# Designing a minibinder for a phosphonate ABC transporter ATP-binding protein

The target is a phosphonate ABC transporter ATP-binding protein from the Asgard group, possibly a single domain of it.

Target sequence: MNELKSGVLFLLVGNSGSGKDTLLKWAMTHWPKDIPPLYVPRRIITRPPSPDTEDYISASPEEFKDREGQGEFVLRWRSYDIDYGVPKNITEYLEKGLSVIVNVSRQIIEDTRKKISNVKVIFIQVPLSILSDRLKKRGREGDSGIERRLLRAELNENQPEADFIVENSGTVEEGGKQLLNALVQGIRGT

Starting binder: QELSPEDKELYERAFEVLKKKYPFFSEHIPEIYAEGDDIIVDFPEINGKFILSKKKLEALLKE

Predicted structure:
């Protein structure tokens, strides 16, 4: 049956160190051949570029404000003095039936559902002890930054707005299979 | 990351199949490169990408 359907916007939510990017890469590597590939937009972020971070477009705070004023973002938020933007062009691709996934803060989930009709929210959970170890190994923040991340992780454990919850407490394969299953269910059972 | 001539030809053929199956792939000119075992179809004009596996691309050619 050849019906035109809007693509799914997947909001991937999880604390830093939860393994979102690793699990997503695993899922894309094992993507089913009968489902169109999932589009990954680059976010615009006011953090300087780093080889150890997510693939994104770095912007100064001033450049970010200029782009926002020109209507370039469909989603935007601020966290820890960093601004994040998601390109507005994804709405055009969703309307054409292309499914999209993007890492976002939970704070914009409700507003996103008001703007975009076909949204699925996936939370990546990890036990606090594992999260602490992953954050220390990354070395990106000091000890007080690790404590703030751990507190934020505890506050996020209750995820009533989630459509899917992925437990990343074992191997990459175990978490990746859960994420892939959620993505496929979201596309096929919308 | 530069592709071998054999892999480049494989990916170009698979991309032609993708363009016929999914019209989005025809709308923009991609840059195609490897990142480890993944093949990246990168669309700089629209600041986004697809992440594909070599196995997935090879499977498309058997159809």
């Amino acid at each position: 049956m050849n019906e035109l359907k809007s693509g799914v916007l997947f909001l991937l939510v999880g604390n830093s160190g939860s393994g979102k990017d690793t699990l997503l890469k695993w899922a894309m590597t094992h993507w089913p051949k009968d489902i169109p590939p999932l589009y990954v937009p680059r976010r615009i972020i006011t953090r300087p570029p780093s080889p150890d971070t997510e693939d994104y477009i770095s912007a100064s705070p001033e450049e970010f404000k200029d782009r926002e004023g020109q209507g370039e973002f469909v989603l935007r938020w601020r966290s820890y003095d960093i601004d994040y933007g998601v390109p507005k062009n994804i709405t055009e691709y969703l309307e054409k039936g292309l499914s999209v996934i993007v890492n976002v803060s939970r704070q914009i989930i409700e507003d996103t559902r008001k703007k975009i009709s076909n949204v699925k929210v996936i939370f990546i959970q990890v036990p606090l002890s594992i999260l602490s170890d992953r954050l220390k190994k990354r070395g990106r923040e000091g000890d007080s930054g690790i404590e703030r991340r751990l507190l934020r992780a505890e506050l996020n454990e209750n995820q009533p707005e989630a459509d899917f919850i992925v437990e990343n407490s074992g191997t990459v394969e175990e978490g990746g299979k859960q994420l892939l299953n959620a993505l496929v269910q979201g596309i096929r059972g919308t | 990351q530069e592709l071998s001539p054999e892999d480049k030809e494989l990916y170009e053929r698979a991309f032609e199949v993708l363009k016929k199956k999914y019209p989005f792939f025809s709308e923009h000119i991609p840059e195609i490169y490897a990142e480890g075992d993944d093949i990246i179809v990168d669309f700089p004009e629209i600041n986004g990408k697809f992440i594909l596996s070599k196995k997935k691309l090879e499977a498309l050619l058997k159809e």

All structures and binding outcomes here are computed predictions, untested by experiment.

## K56Y

What happens when tyrosine replaces the lysine at position 56, in the binder's third helix?

Result: A large predicted gain. The lysine lies against target K33 and hydrogen bonds to the backbone of P32. Tyrosine gives up that bond but packs against W31, P32, K33 and P37 of the target loop, while binder K21 gains a hydrogen bond to the K33 backbone. A broad, uncharged side chain probably suits this surface of tryptophan and proline rings better than a charged one. This mutant becomes the baseline.

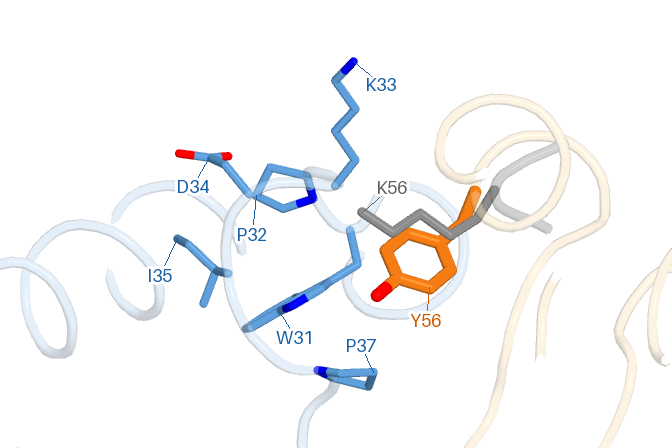
K56Y beside target W31, P32, K33 and P37, with the old side chain in gray, the new one in orange and target residues in blue. Only one of the repeated predictions is pictured each time, with dashes for its possible hydrogen bonds; the text goes by what most predictions agree on, which may be fewer bonds.

## Y33L + E35D

How does the binder fare with two smaller side chains in its first strand?

Result: Predicted binding is essentially unchanged. Binder Y33 only grazes target R42, and leucine makes no lasting contact. Aspartate at 35 turns a marginal contact with target K25 into a salt bridge, and binder D38 settles against target T29. A new charge pair evidently need not improve a design, perhaps because water already satisfies these charges. The baseline stays.

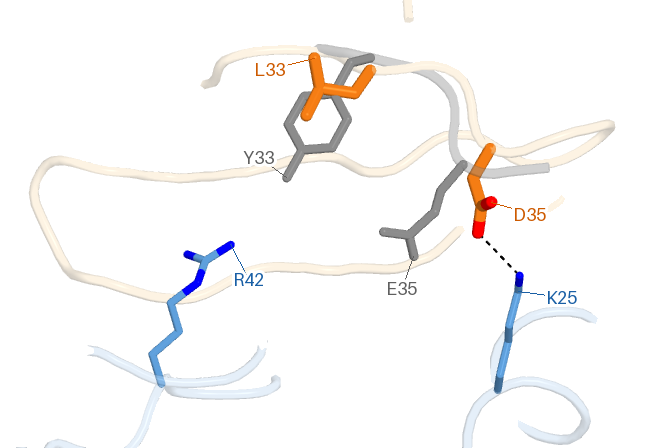
Y33L and E35D with target K25 and R42.

## E27D + F50I

What if the acid in the binder's second helix is shortened and a ring in its third strand becomes isoleucine?

Result: The modelled interaction holds steady. D27 keeps the salt bridge to target K96. Isoleucine retains the phenylalanine's packing against target P37 and Y39 but loses L38 and L98. Elsewhere, binder F24, H28 and D38 gain packing against target Y39, Y93 and T29, respectively, which may compensate. Neither replacement is kept.

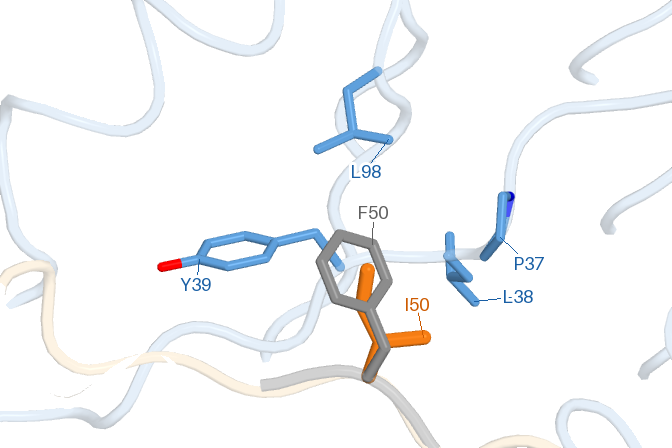
F50I with target P37, L38, Y39 and L98.

## K49L

Does it matter if leucine takes the place of a lysine in the binder's third strand?

Result: There is no appreciable predicted gain or loss. Leucine preserves the backbone hydrogen bond and packing with target V40, but loses the lysine's contact with target D55, including the salt bridge. Binder F24 gains packing on target Y39. The salt bridge appears dispensable, and the baseline is unchanged.

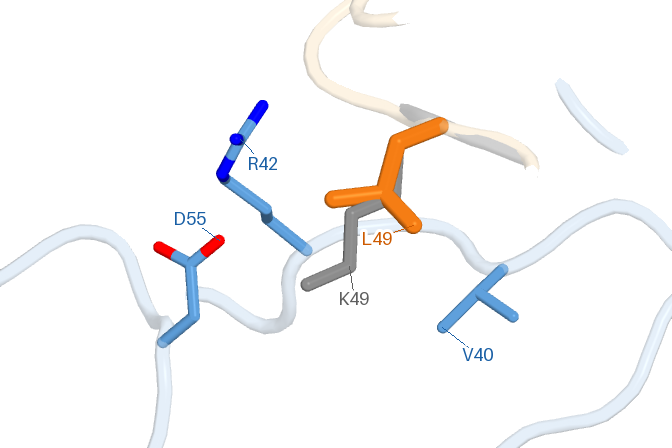
K49L with target V40, R42 and D55.

## E35R

What does reversing the charge at position 35, in the binder's first strand, do?

Result: Predicted binding stays about level. The glutamate scarcely reaches target K25, and arginine finds no stable partner. With either acid or a base giving similar outcomes, this position seems peripheral. E35 remains.

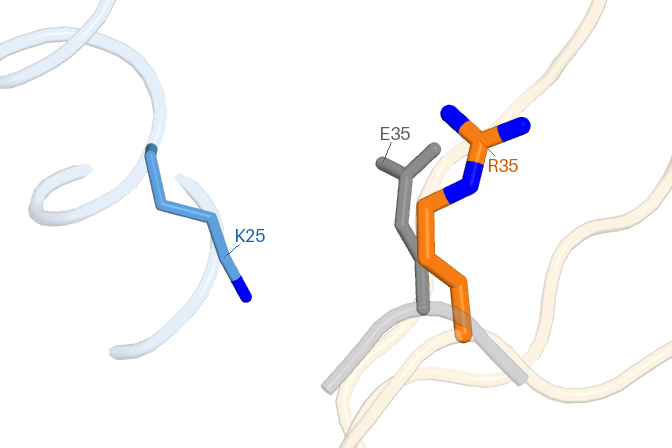
E35R with target K25.

## D38S + K49F

What follows from removing two charges, with serine in the binder's second strand and phenylalanine in its third?

Result: The mutant is predicted to bind better. Serine gives up the aspartate's salt bridge to target K25 and only brushes K25 and T29. Phenylalanine loses the salt bridge to target D55, keeps the backbone bond and packing with V40, and adds packing against R42, whose flat charged group can suit an aromatic neighbor. Binder F24 also gains packing on target Y39. This mutant alone cannot tell us which replacement matters, and both enter the baseline.

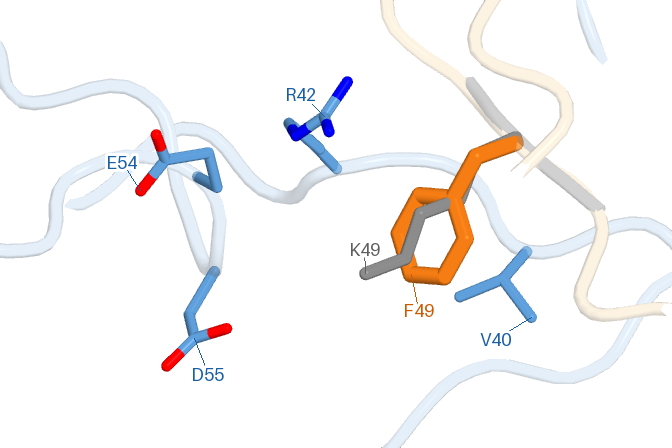
K49F with target V40, R42, E54 and D55.

## F49L

With serine now at 38, how does leucine compare with phenylalanine at binder position 49?

Result: The two are predicted to bind about equally well. Leucine keeps the backbone bond and packing with target V40 and loses the R42 contact, so the ring seems unnecessary. Since K49L alone is also neutral, the comparisons indirectly suggest that D38S contributes to the previous gain. The baseline keeps F49.

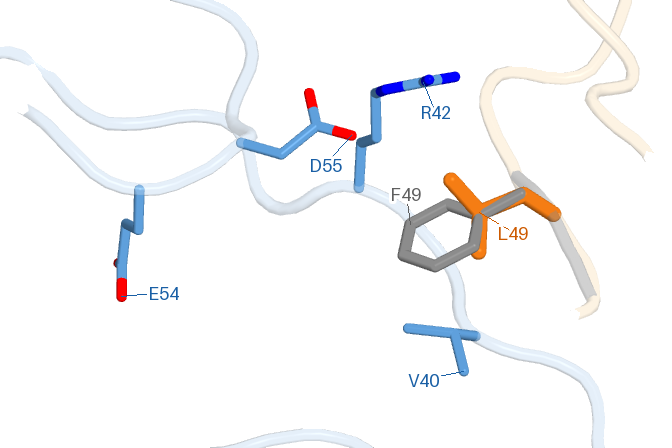
F49L with target V40, R42, E54 and D55.

## E27T

What happens when threonine replaces the glutamate at 27, in the binder's second helix?

Result: The modelled interaction is much the same. Glutamate forms a salt bridge with target K96, whereas the short, neutral threonine hardly touches it. Here is another charge pair that appears to contribute little. E27 is retained.

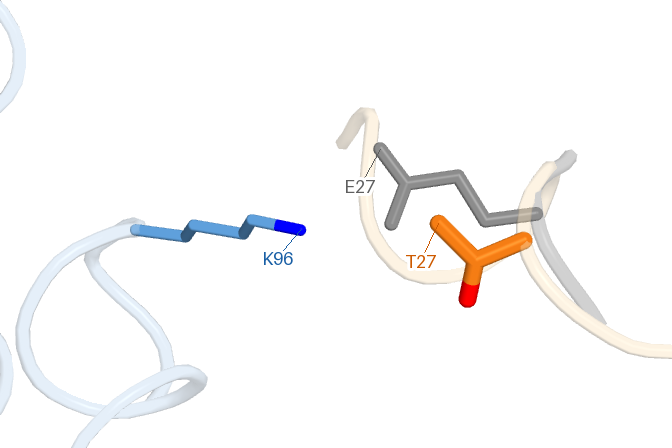
E27T with target K96.

## S26T + S38D + I46D

What if the binder takes threonine in its second helix, aspartate again at 38, and another aspartate in the loop before its third strand?

Result: Together they are predicted to diminish binding. Position 26 has no lasting target contact with either side chain, and D38 restores the salt bridge to target K25. Binder I46 packs against target Y39 and Y93. Aspartate keeps the backbone bonds to Y39 and N89, still touches Y93 and hydrogen bonds to it, but loses the Y39 packing. Binder F24 also leaves Y39, gaining contact with target K96, while binder F50 gains Y93.

Placing a charge in this aromatic patch is a plausible cost, but the return of D38 could also be responsible. The baseline stands.

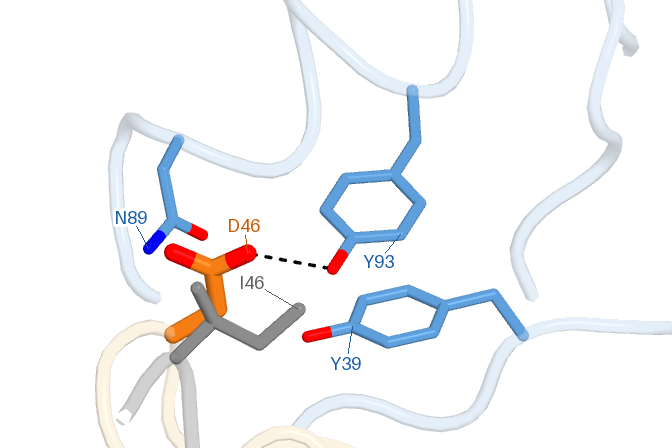
I46D with target Y39, N89 and Y93.

## H28F

How does phenylalanine do in place of the histidine in the loop after the binder's second helix?

Result: Predicted binding barely moves. Both rings merely skim target Y93, so the extra hydrophobicity probably has little surface to act on. Binder F24 loses its packing on target Y39 and binder I46 its backbone bond to N89, without an evident penalty. H28 stays.

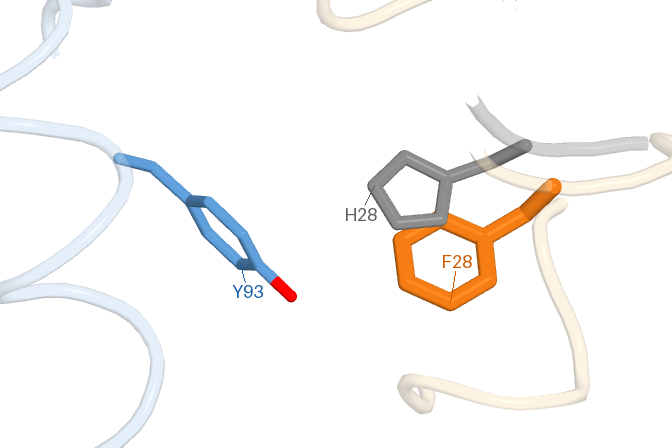
H28F with target Y93.

## S38D + F49K + Y56S

What happens when binder positions 38 and 49 revert to their starting residues and 56 becomes serine?

Result: Predicted binding is far weaker. D38 regains the salt bridge to target K25 and packs on T29. K49 keeps the V40 backbone bond and regains the D55 salt bridge, but puts a positive charge near target R42. Serine loses the tyrosine's broad packing on the target loop and only just reaches W31.

The two reversions undo an earlier gain. Because this loss is larger than that gain, the small side chain at 56 probably adds to the damage. None of these replacements is carried forward.

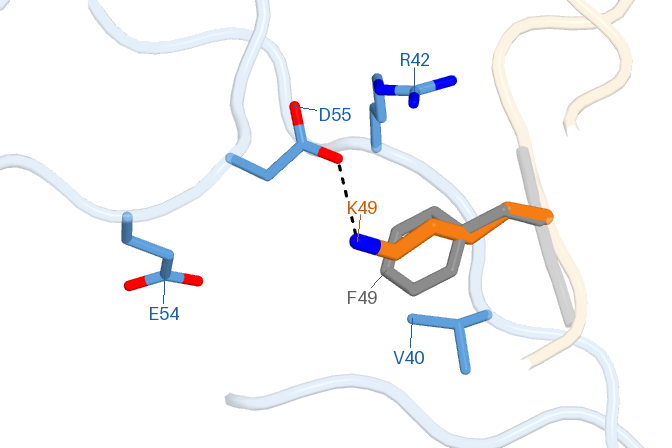
F49K with target V40, R42, E54 and D55.

## Y11F + F43Y + N47G

What comes of aromatic swaps in the binder's first helix and second strand, together with glycine at the start of its third strand?

Result: The modelled interaction gets stronger. Positions 11 and 43 make no sustained target contact before or after. Glycine keeps the asparagine's backbone hydrogen bond with target R42 and loses its packing on I57, so the contacts do not explain the gain. Glycine might ease the backbone's turn into the strand, or the aromatic swaps might adjust the binder's fold, but no mutant separates these possibilities. All three join the baseline.

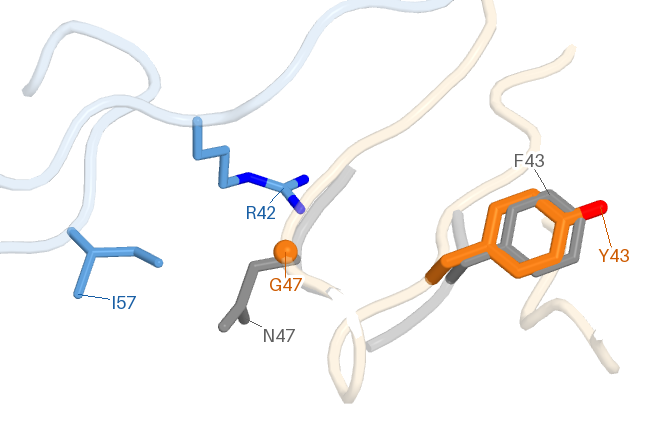
N47G and F43Y with target R42 and I57.

## A59I

What does a larger hydrophobic side chain do at 59, in the binder's third helix?

Result: Binding is predicted to be comparable. Alanine already rests against target K33, and isoleucine does the same without reaching a new partner. The added bulk seems tolerated but unneeded, and the baseline keeps A59.

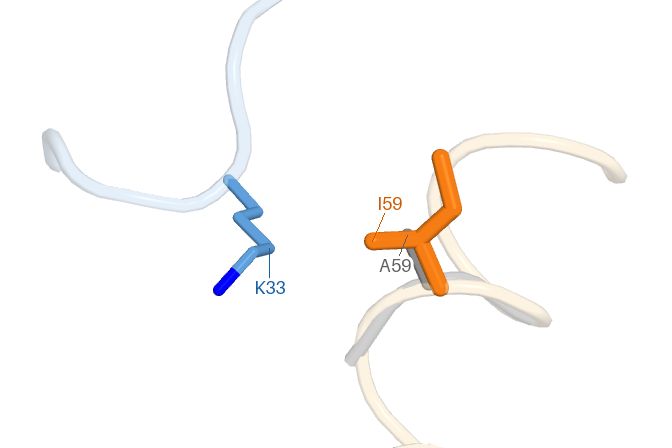
A59I with target K33.

## Y56M

How does flexible methionine compare with tyrosine at binder position 56?

Result: There is no clear change in predicted binding. Methionine keeps the packing against target W31 and exchanges P32, K33 and P37 for T29. An aromatic ring therefore seems optional, and a sizeable uncharged side chain that packs against W31 may be enough. Y56 remains in the baseline.

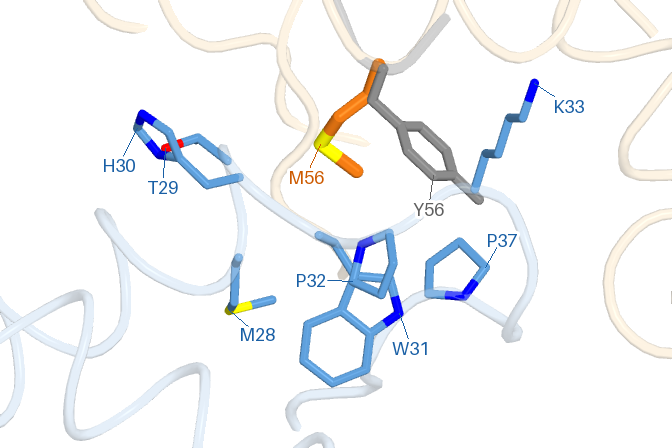
Y56M with target T29, W31, P32, K33 and P37.

## I51D + Y56K

What if aspartate enters the binder's third strand at 51 while lysine returns to 56?

Result: The mutant is predicted to bind much worse. Isoleucine packs against target M28. Aspartate still touches M28 and adds packing and a salt bridge with K25. Lysine touches target W31 and hydrogen bonds to the backbones of P32 and I35, but loses the tyrosine's packing on P32, K33 and P37. Binder L18 also loses contact with target P37.

The new polar contacts apparently cannot pay for bringing charges onto nonpolar surfaces. The earlier K56Y result makes lysine a likely contributor, while the cost of I51D alone is unknown. The baseline is kept.

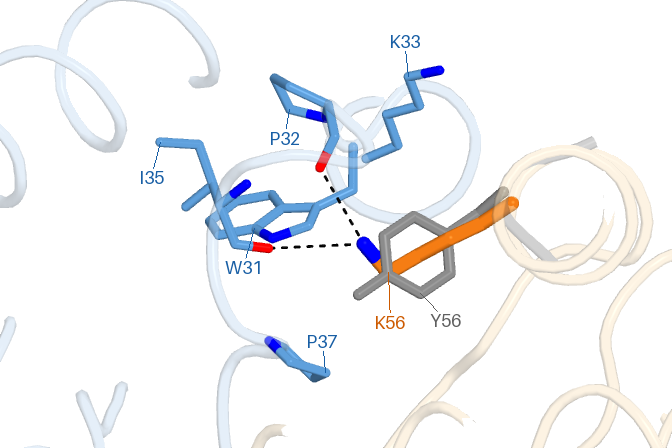
Y56K with target W31, P32, K33, I35 and P37.

## The final design

The best design carries Y11F + D38S + F43Y + N47G + K49F + K56Y. It is predicted to bind far better than the starting binder, with a confidently modelled interface.

Final binder: QELSPEDKELFERAFEVLKKKYPFFSEHIPEIYAEGDSIIVDYPEIGGFFILSKKYLEALLKE

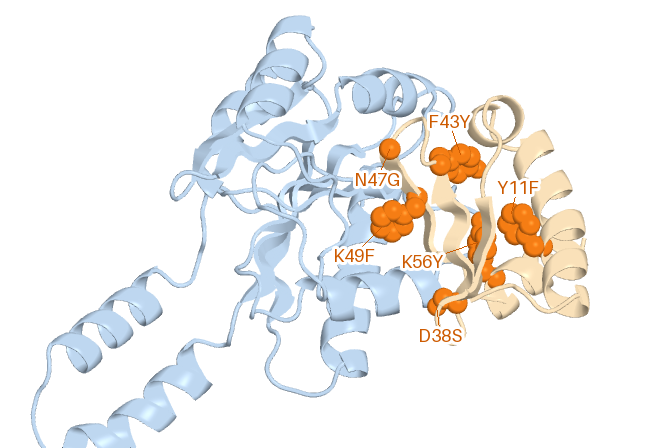
The final complex, with the target in pale blue, the binder in pale orange and side chains that differ from the start as orange spheres.

## What this target wants

The predictions favor nonpolar coverage of the target loop from W31 to P37. The clearest preference is at binder position 56, where tyrosine or methionine serves well, lysine does poorly and serine probably does too. Binder L18, Y22, F25, F50 and L52 gather around target P37, while F24, I46 and F50 cover the patch formed by target Y39, Y93 and L98. Binder I51 rests on target M28. Hydrophobic side chains look the safest choice at these positions, although several are never varied.

Binder residues 47 to 49 make backbone hydrogen bonds with target Y39, V40 and R42, and these persist through the replacements tried there. Phenylalanine and leucine do equally well at 49, and serine appears preferable to aspartate at 38. G47 is favored as part of a set with F11 and Y43.

The predictions give little reason to pursue salt bridges to target K25, D55 or K96, or extra hydrophobicity at binder positions 28 and 59. They argue against trading nonpolar packing for charge, most clearly at binder position 56 and, from combined mutants only, at 46 and 51.